Client: The target is a DUF6457 domain-containing protein from Actinomycetota.

Target sequence: MDNWIDELARSLGEVPLTSAEMSRLLDAAGDVAHRVERKMTPLSTFVIGCAVGRTLAGGVERTEALNDALGRLEALLPPATPDNT

Starting antibody Fv: VH: DVQLQESGPSLVKPSQTLSLTCSVTGDSITNDLWSWIRKFPGNRLEYMGYVFSEENEYYNPSLKSRISITRDTSKNQYYLDLNSVTTEDTATYYCANYSGSYWGQGTLVTVSA VL: DIVLTQSPATLSVTPGNSVSLSCRASQSVRFKLHWYQQKSHESPRLLIKYVDILASGIPSRFSGSGSGTDFTLSINSVETEDFGMYFCQQKYGGSITFGGGTKLEIK

The predicted pose of the binder on its target:
Amino acid sequence: MDNWIDELARSLGEVPLTSAEMSRLLDAAGDVAHRVERKMTPLSTFVIGCAVGRTLAGGVERTEALNDALGRLEALLPPATPDNT
Amino acid sequence: DVQLQESGPSLVKPSQTLSLTCSVTGDSITNDLWSWIRKFPGNRLEYMGYVFSEENEYYNPSLKSRISITRDTSKNQYYLDLNSVTTEDTATYYCANYSGSYWGQGTLVTVSA
Amino acid sequence: DIVLTQSPATLSVTPGNSVSLSCRASQSVRFKLHWYQQKSHESPRLLIKYVDILASGIPSRFSGSGSGTDFTLSINSVETEDFGMYFCQQKYGGSITFGGGTKLEIK
Repeated sequence: MDNWIDELARSLGEVPLTSAEMSRLLDAAGDVAHRVERKMTPLSTFVIGCAVGRTLAGGVERTEALNDALGRLEALLPPATPDNT
Repeated sequence: DVQLQESGPSLVKPSQTLSLTCSVTGDSITNDLWSWIRKFPGNRLEYMGYVFSEENEYYNPSLKSRISITRDTSKNQYYLDLNSVTTEDTATYYCANYSGSYWGQGTLVTVSA
Repeated sequence: DIVLTQSPATLSVTPGNSVSLSCRASQSVRFKLHWYQQKSHESPRLLIKYVDILASGIPSRFSGSGSGTDFTLSINSVETEDFGMYFCQQKYGGSITFGGGTKLEIK
């Protein structure tokens, strides 16, 4: 499969995203785009990546670290705006 | 090493305000979101709400007119205020962080005349 | 507004046997379903987060599965310390609710 994101991960020395990690990141990205605004999506995923990287350095498994960070993002999301779809 | 401890009255009269304190040690309360959960007689759990900051809070809609969750970062404590209690508010009250990784031991509050 | 229905209400099991506990949501909660254990006189303990991720320190005999509206907690080879209450919890769409619980007891 020609998956650009897997190739990017390998080139940076990272393990490619699992299906679960990808699905959960895309779900969070959709929530940010819908409930905040679309341009905040890449900014949010960068901040999430920094938090995950710090947690990995403490020995936590990547998927667990990702779910914990995304859980905090979820708690801070504003309510959906009816006209902001 | 993070520890949470509930404190407050064990008996409150109907129509009064139930006020509880959660003391947090081992981490700053600015580093997480902090919750109150209660367990009724009969083993039913209810999520009451959480606080991160004055502008980032969640309250269960069934309690929204009566509940306030606040924090004091200088004391590393956060609080539950539940107004106009009735006997139906009799429960064991727990403080916990948002993810559910850390819980207090719980405190039984009885609402009785 | 999302109701979580757990079944059975009580499950009797002989230690060493395996069990499955059901949690059904009134509408999809996608993957945002968590499981807690509560033993007598103890605080709730997070077992599984996001359907199938074991919380720190939880034995591998616990596992979770499901998606959307139907979720299962499985305990392979139940041990005597596993008896107690089990609750599912959802954190979807700005709503946080618990199921009514399943009591796991010795047969």

Consultant: Every structure and binding effect here is a computed prediction, not a measurement.

Client: Numbering sequentially along the heavy chain (HC) and light chain (LC), take HC L33I/LC D52Q, in CDR-H1 and CDR-L2. True or false: this would cost the binder some predicted binding.

Consultant: The starting design has no reliable pose, so neither old residue has known contacts. True, predicted binding drops. The candidate also lacks a reliable pose, leaving the cause unclear. The start remains the working design.

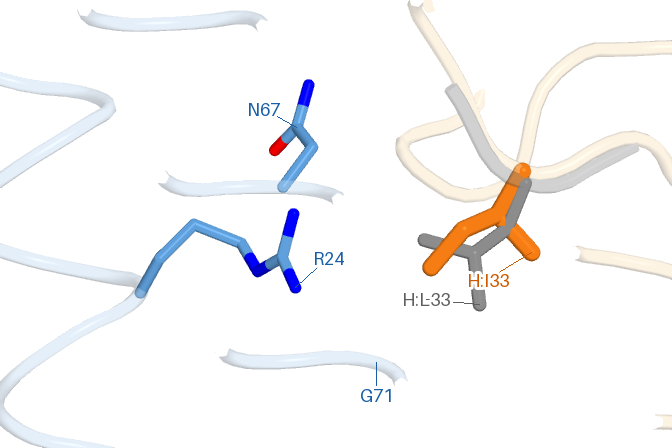
HC L33I near target Arg24, Asn67 and Gly71, with the old binder laid onto the new pose; close-ups show old side chains gray, new ones orange and target residues blue. In every panel, a dashed line is a polar contact in that particular model; a bond that most other predictions lack is treated as absent in the text.

Client: Is the binder improved by LC Y50F, in CDR-L2?

Consultant: Tyr50 has no assignable partner yet. It appears not; predicted binding worsens. Phenylalanine removes a hydroxyl, but with the pose still uncertain, I can't tie that to a contact.

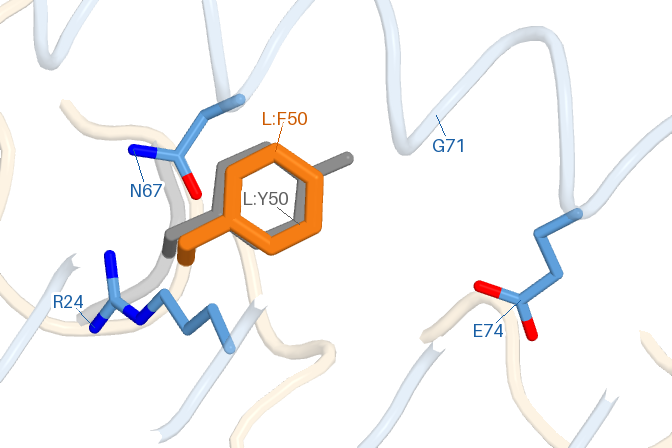
LC Y50F with target Arg24, Asn67, Gly71 and Glu74.

Client: How would HC Y98H, in CDR-H3, change the interaction?

Consultant: What Tyr98 touches is likewise unsettled. The substitution is predicted to weaken binding. Histidine is smaller and more polar, but no dependable pose shows why that matters.

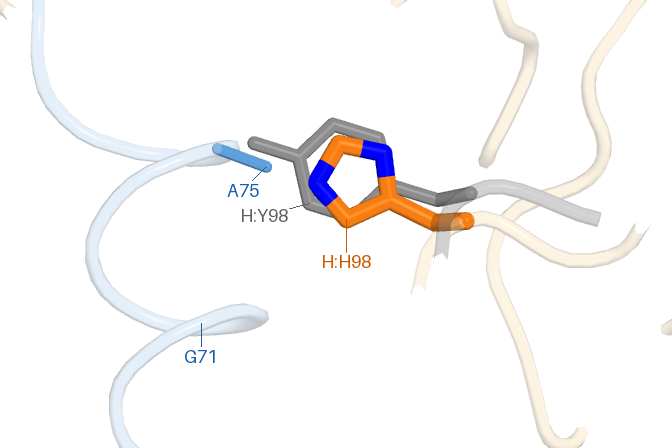
HC Y98H with target Gly71 and Ala75.

Client: Label HC L33V as gain, loss or neutral for predicted binding.

Consultant: Leu33 still can't be placed against the target. A predicted loss. The shorter, beta-branched valine yields no trustworthy pose either, so we keep the starting design.

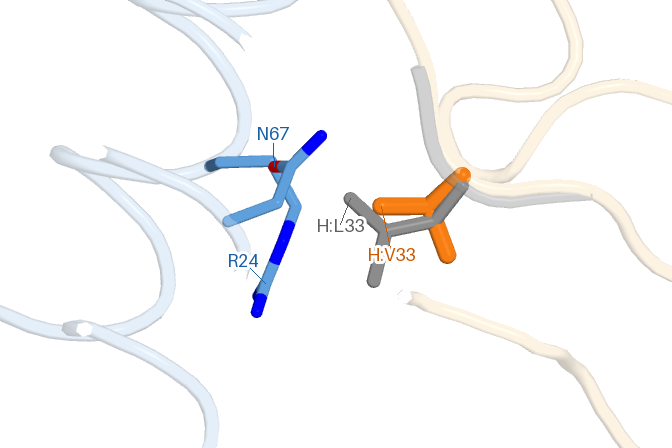
HC L33V near target Arg24 and Asn67, with the old binder laid onto the new pose.

Client: Before I put LC K32F on the order sheet, is it expected to hurt binding?

Consultant: Lys32, in CDR-L1, has no established contacts. No, it is predicted to help greatly. A confident pose emerges, with Phe32 against target Gly71 and Glu74. Glycine has no side chain, so it probably leaves a flat patch of helix that suits a ring better than a flexible, charged lysine. This becomes the working design.

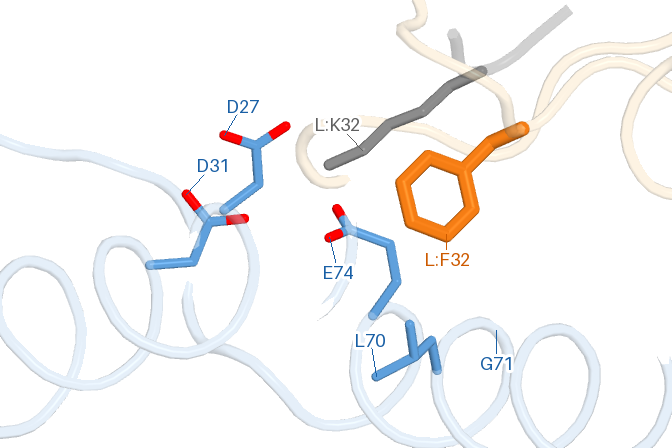
LC K32F with target Asp27, Asp31, Leu70, Gly71 and Glu74.

Client: Is HC N56R predicted to bind less well than the working design?

Consultant: Asn56, in CDR-H2, rests against target Leu76. No, about as well, by prediction. Arginine only grazes Leu76, which suggests that this contact contributes little. Asn56 stays.

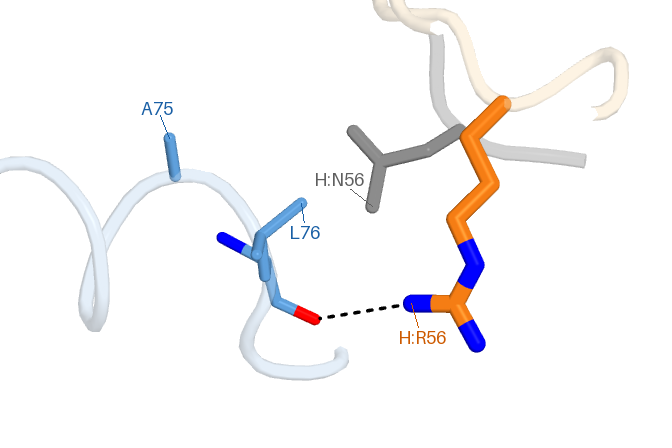
HC N56R with target Ala75 and Leu76.

Client: True or false: LC Y50K would cost some predicted binding.

Consultant: Tyr50 now lies along target Asn67, Asp68 and Gly71 and hydrogen-bonds to the Asn67 backbone. True, the predicted loss is large, and the pose becomes unreliable. Despite the acidic Asp68 nearby, a second positive charge beside LC Lys49 may be poorly accommodated.

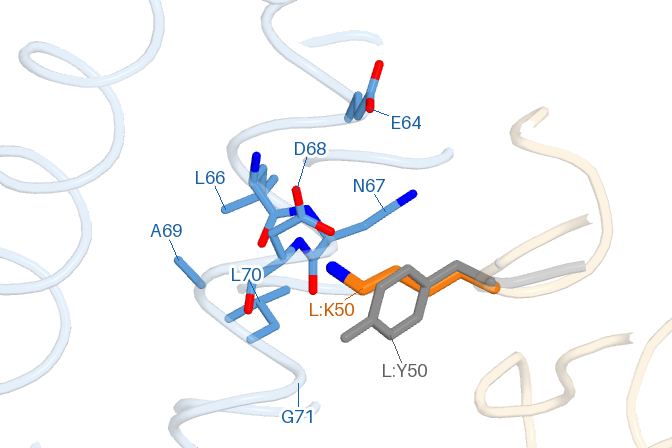
LC Y50K laid onto the earlier pose, with target Glu64 and Leu66 through Gly71.

Client: Is the binder improved by LC R30Y?

Consultant: Arg30, in CDR-L1, presses against target Asp27 and forms salt bridges with it and Asp31. It appears not; predicted binding worsens sharply. No dependable pose remains, probably because neutral tyrosine cannot replace the charge pairing with those aspartates.

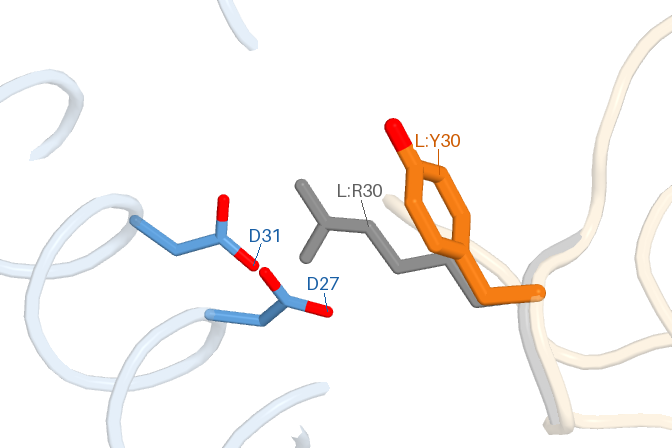
LC R30Y laid onto the earlier pose, with target Asp27 and Asp31.

Client: How would LC Y50N change the interaction?

Consultant: It replaces the same tyrosine that spans target Asn67, Asp68 and Gly71. Predicted binding is essentially unchanged. Asn50 touches only Asn67, while LC Phe32 gains contact with target Leu70, perhaps compensating. So the ring seems dispensable. Tyrosine and asparagine are both neutral and polar, unlike the phenylalanine and lysine that fared worse. We keep Tyr50.

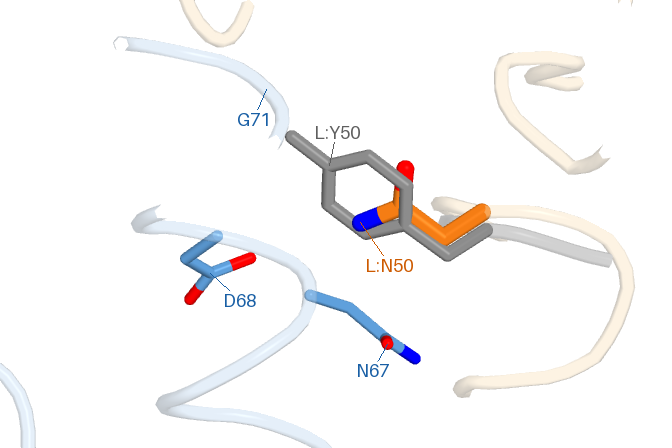
LC Y50N with target Asn67, Asp68 and Gly71.

Client: Label HC L33Q/LC F32S as gain, loss or neutral.

Consultant: HC Leu33 leans on target Arg72, and LC Phe32 covers Gly71 and Glu74. A large predicted loss, with no reliable pose. Both substitutions trade hydrophobic surface for polar groups. Losing the ring that first settled the pose is a plausible cause, but their effects can't be separated.

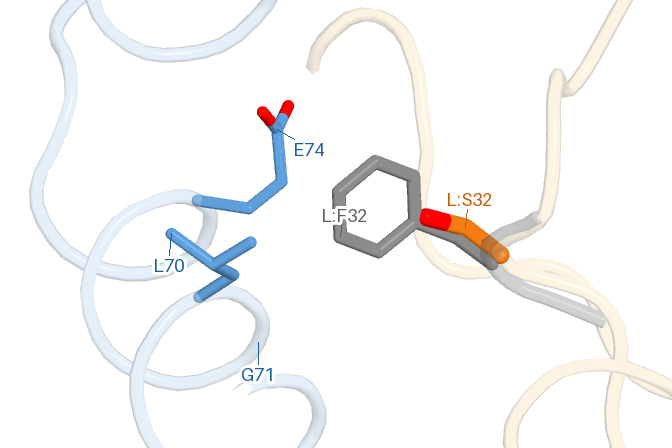
LC F32S laid onto the earlier pose, with target Leu70, Gly71 and Glu74.

Client: Before I order LC F32W/I53L, is it expected to hurt binding?

Consultant: Phe32 sits over target Gly71 and Glu74, and Ile53, in CDR-L2, touches Glu64. Yes, predicted binding suffers. Both replacements keep those partners, and Trp32 adds Leu70. Hydrogen bonds also appear from the HC Asn31 backbone to target Arg72 and from LC Tyr50 to Asp68. But LC Phe31, Tyr50 and Tyr92 lose their packing against Leu70, Gly71 and Glu74, respectively. The larger ring may displace its neighbors, though I53L could contribute.

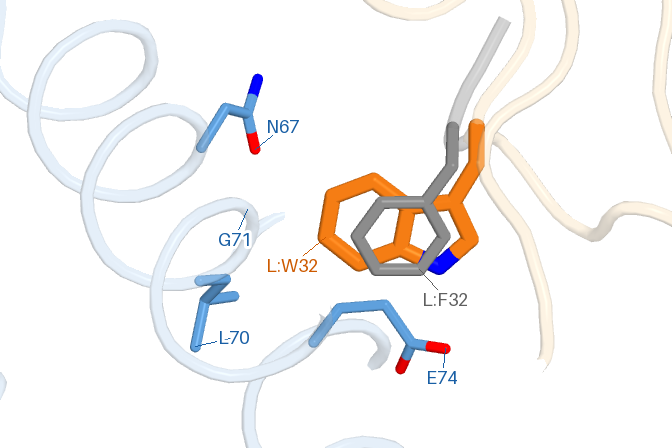
LC F32W with target Asn67, Leu70, Gly71 and Glu74.

Client: Would LC K49H/Y92A be expected to bind less well than the working design?

Consultant: Framework Lys49 lies against target Glu64 and forms salt bridges with Glu64 and Asp68, while Tyr92, in CDR-L3, rests on Glu74. Yes, far less well in the prediction, and the pose turns uncertain. Histidine is mostly uncharged and alanine has little packing surface, so either could be responsible.

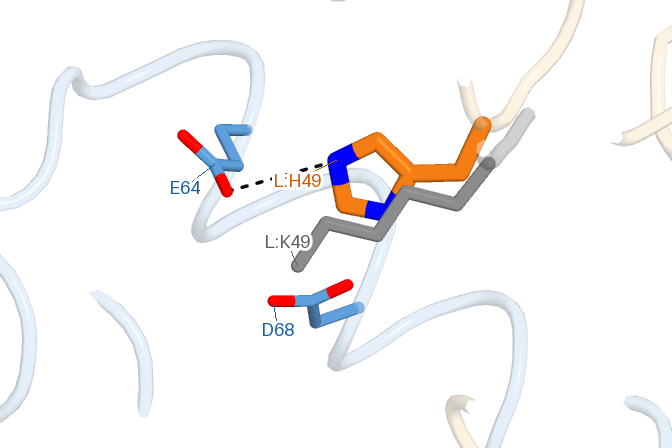
LC K49H with target Glu64 and Asp68.

Client: True or false: HC Y98R would cost some predicted binding.

Consultant: In the working design, Tyr98 covers target Ala75. True, predicted binding falls steeply and no trustworthy pose survives. A small nonpolar patch probably favors a broad, uncharged ring, which also fits the histidine result. Target Arg72 nearby may repel arginine as well.

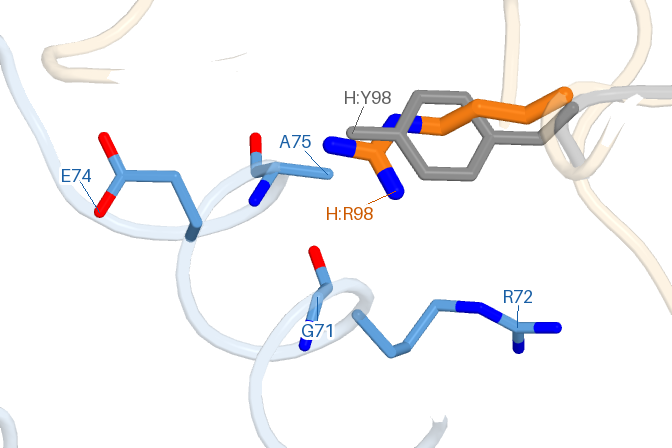
HC Y98R laid onto the earlier pose, with target Gly71, Arg72, Glu74 and Ala75.

Client: Is the binder improved by HC D32Y/LC Y92L?

Consultant: HC Asp32, in CDR-H1, makes a salt bridge with target Arg72, and LC Tyr92 meets Glu74. It appears not; predicted binding is much worse, without a dependable pose. A charge pair and an aromatic contact are removed together, so I can't apportion the loss.

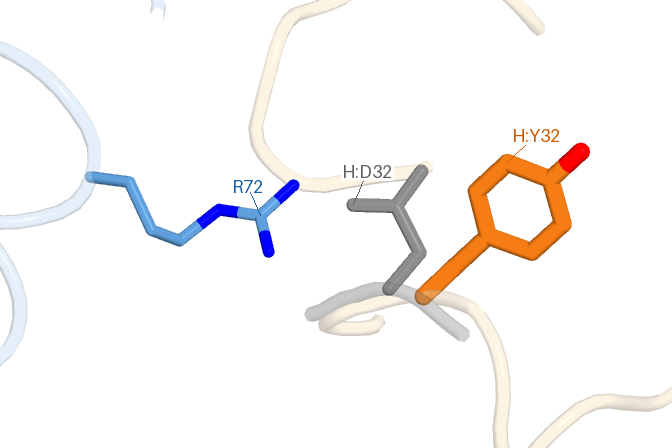
HC D32Y laid onto the earlier pose, with target Arg72.

Client: How would HC Y50F/LC G94N change the interaction?

Consultant: HC Tyr50, in CDR-H2, touches target Ala75 and hydrogen-bonds to its backbone. LC Gly94, in CDR-L3, only brushes Arg35 and Glu74. The pair is predicted to strengthen binding. Phe50 gives up the hydrogen bond but stays against Ala75. Asn94 hydrogen-bonds to target Arg35 and the Leu77 backbone, and nestles against Pro79. Its amide plausibly ties a helix and the neighboring loop to the binder, although neither substitution is assessed alone. Both join LC K32F in the working design.

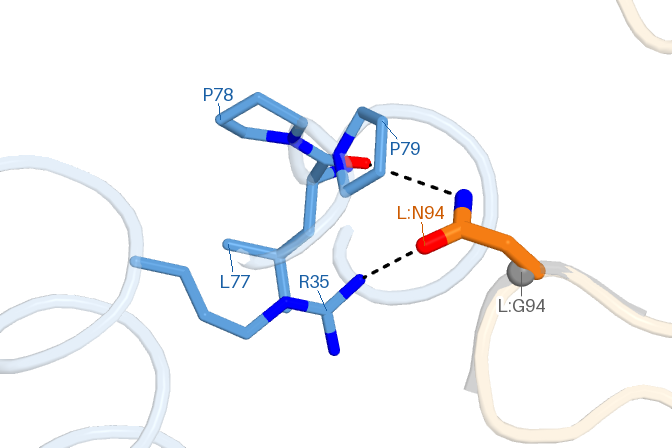
LC G94N with target Arg35, Leu77, Pro78 and Pro79.

Client: Label HC L33Y/N56Y as gain, loss or neutral.

Consultant: Leu33 contacts target Arg72, and Asn56 contacts Leu76. A large predicted loss. Yet Tyr33 lies against Arg72, Ala75 and Leu76 and hydrogen-bonds to the Arg72 backbone, while Tyr56 still meets Leu76. The contacts don't explain this result, so a richer interface on paper is no guarantee.

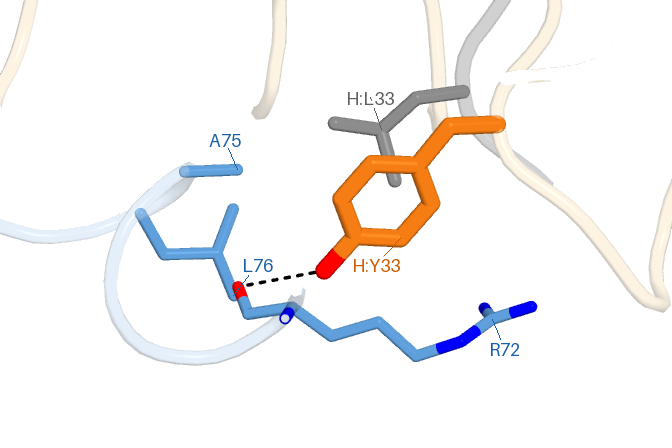
HC L33Y with target Arg72, Ala75 and Leu76.

Client: Before LC Y92F goes on the order sheet, is it expected to hurt binding?

Consultant: Tyr92 lies against target Glu74. No, it actually helps in the prediction. Phe92 keeps the same contact, so the reason isn't evident. Perhaps the ring does the packing, while the hydroxyl costs desolvation without finding a partner. Phe92 enters the working design.

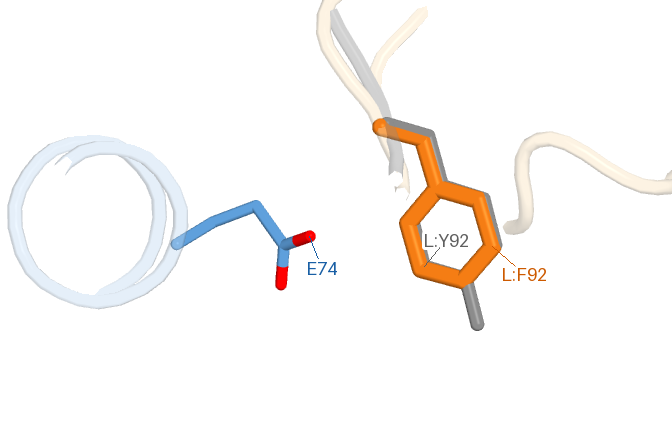
LC Y92F with target Glu74.

Client: Is LC F92L predicted to bind less well than the working design?

Consultant: It replaces that ring on target Glu74. Yes, it is predicted to bind less well. Leu92 hardly reaches Glu74. LC Arg30 also loses its packing against target Asp27, and LC Asn94 loses its hydrogen bonds to Arg35 and Leu77. The ring may therefore brace the surrounding loops as well as touch the target. Phe92 stays.

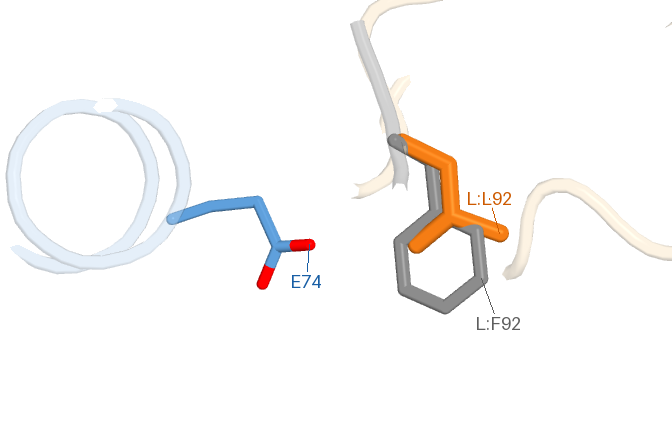
LC F92L with target Glu74.

Client: Which design comes out best overall?

Consultant: The one carrying HC Y50F and LC K32F/Y92F/G94N. It has a confident modeled interface and is predicted to bind far better than the start.

Final design: VH: DVQLQESGPSLVKPSQTLSLTCSVTGDSITNDLWSWIRKFPGNRLEYMGFVFSEENEYYNPSLKSRISITRDTSKNQYYLDLNSVTTEDTATYYCANYSGSYWGQGTLVTVSA VL: DIVLTQSPATLSVTPGNSVSLSCRASQSVRFFLHWYQQKSHESPRLLIKYVDILASGIPSRFSGSGSGTDFTLSINSVETEDFGMYFCQQKFGNSITFGGGTKLEIK

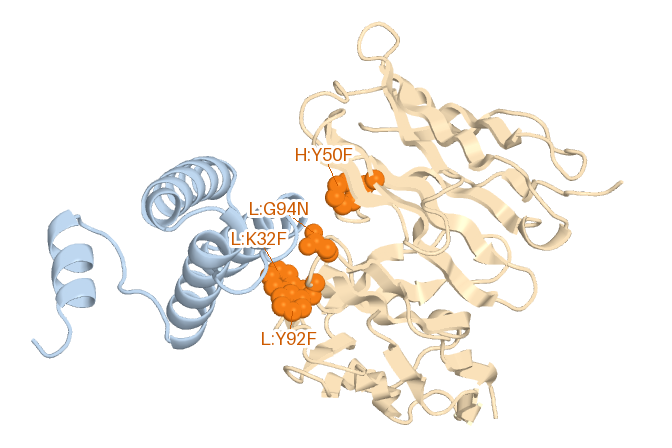
The final complex, with the target pale blue, the binder pale orange and side chains that differ from the start as orange spheres.

Client: So what does this target want from a binder?

Consultant: The predictions favor uncharged aromatic rings along the target helix bearing Gly71, Glu74 and Ala75. Phenylalanine at LC 32 and LC 92, and tyrosine at HC 98, have the clearest support. HC Phe50 also covers Ala75, and LC Phe31 lies against target Arg24, Asn67 and Leu70.

Around those rings, they favor complementary charges: LC Arg30 by target Asp27 and Asp31, LC Lys49 by Glu64 and Asp68, and HC Asp32 by Arg72. Only Arg30 is probed on its own. In CDR-L3, the Gly93 backbone hydrogen-bonds to target Glu74, and Asn94 supplies an amide for Arg35 and the Leu77 backbone. LC 50 accepts tyrosine or asparagine, and HC 56 tolerates arginine without benefit.

They disfavor lysine at LC 32 or LC 50, arginine at HC 98, leucine at LC 92 and tyrosine in place of LC Arg30. Leucine is best kept at HC 33, since every candidate changing it fares worse. Extra bulk also calls for caution: the candidates with LC Trp32 or HC Tyr33, each paired with another substitution, add contacts yet lose predicted binding.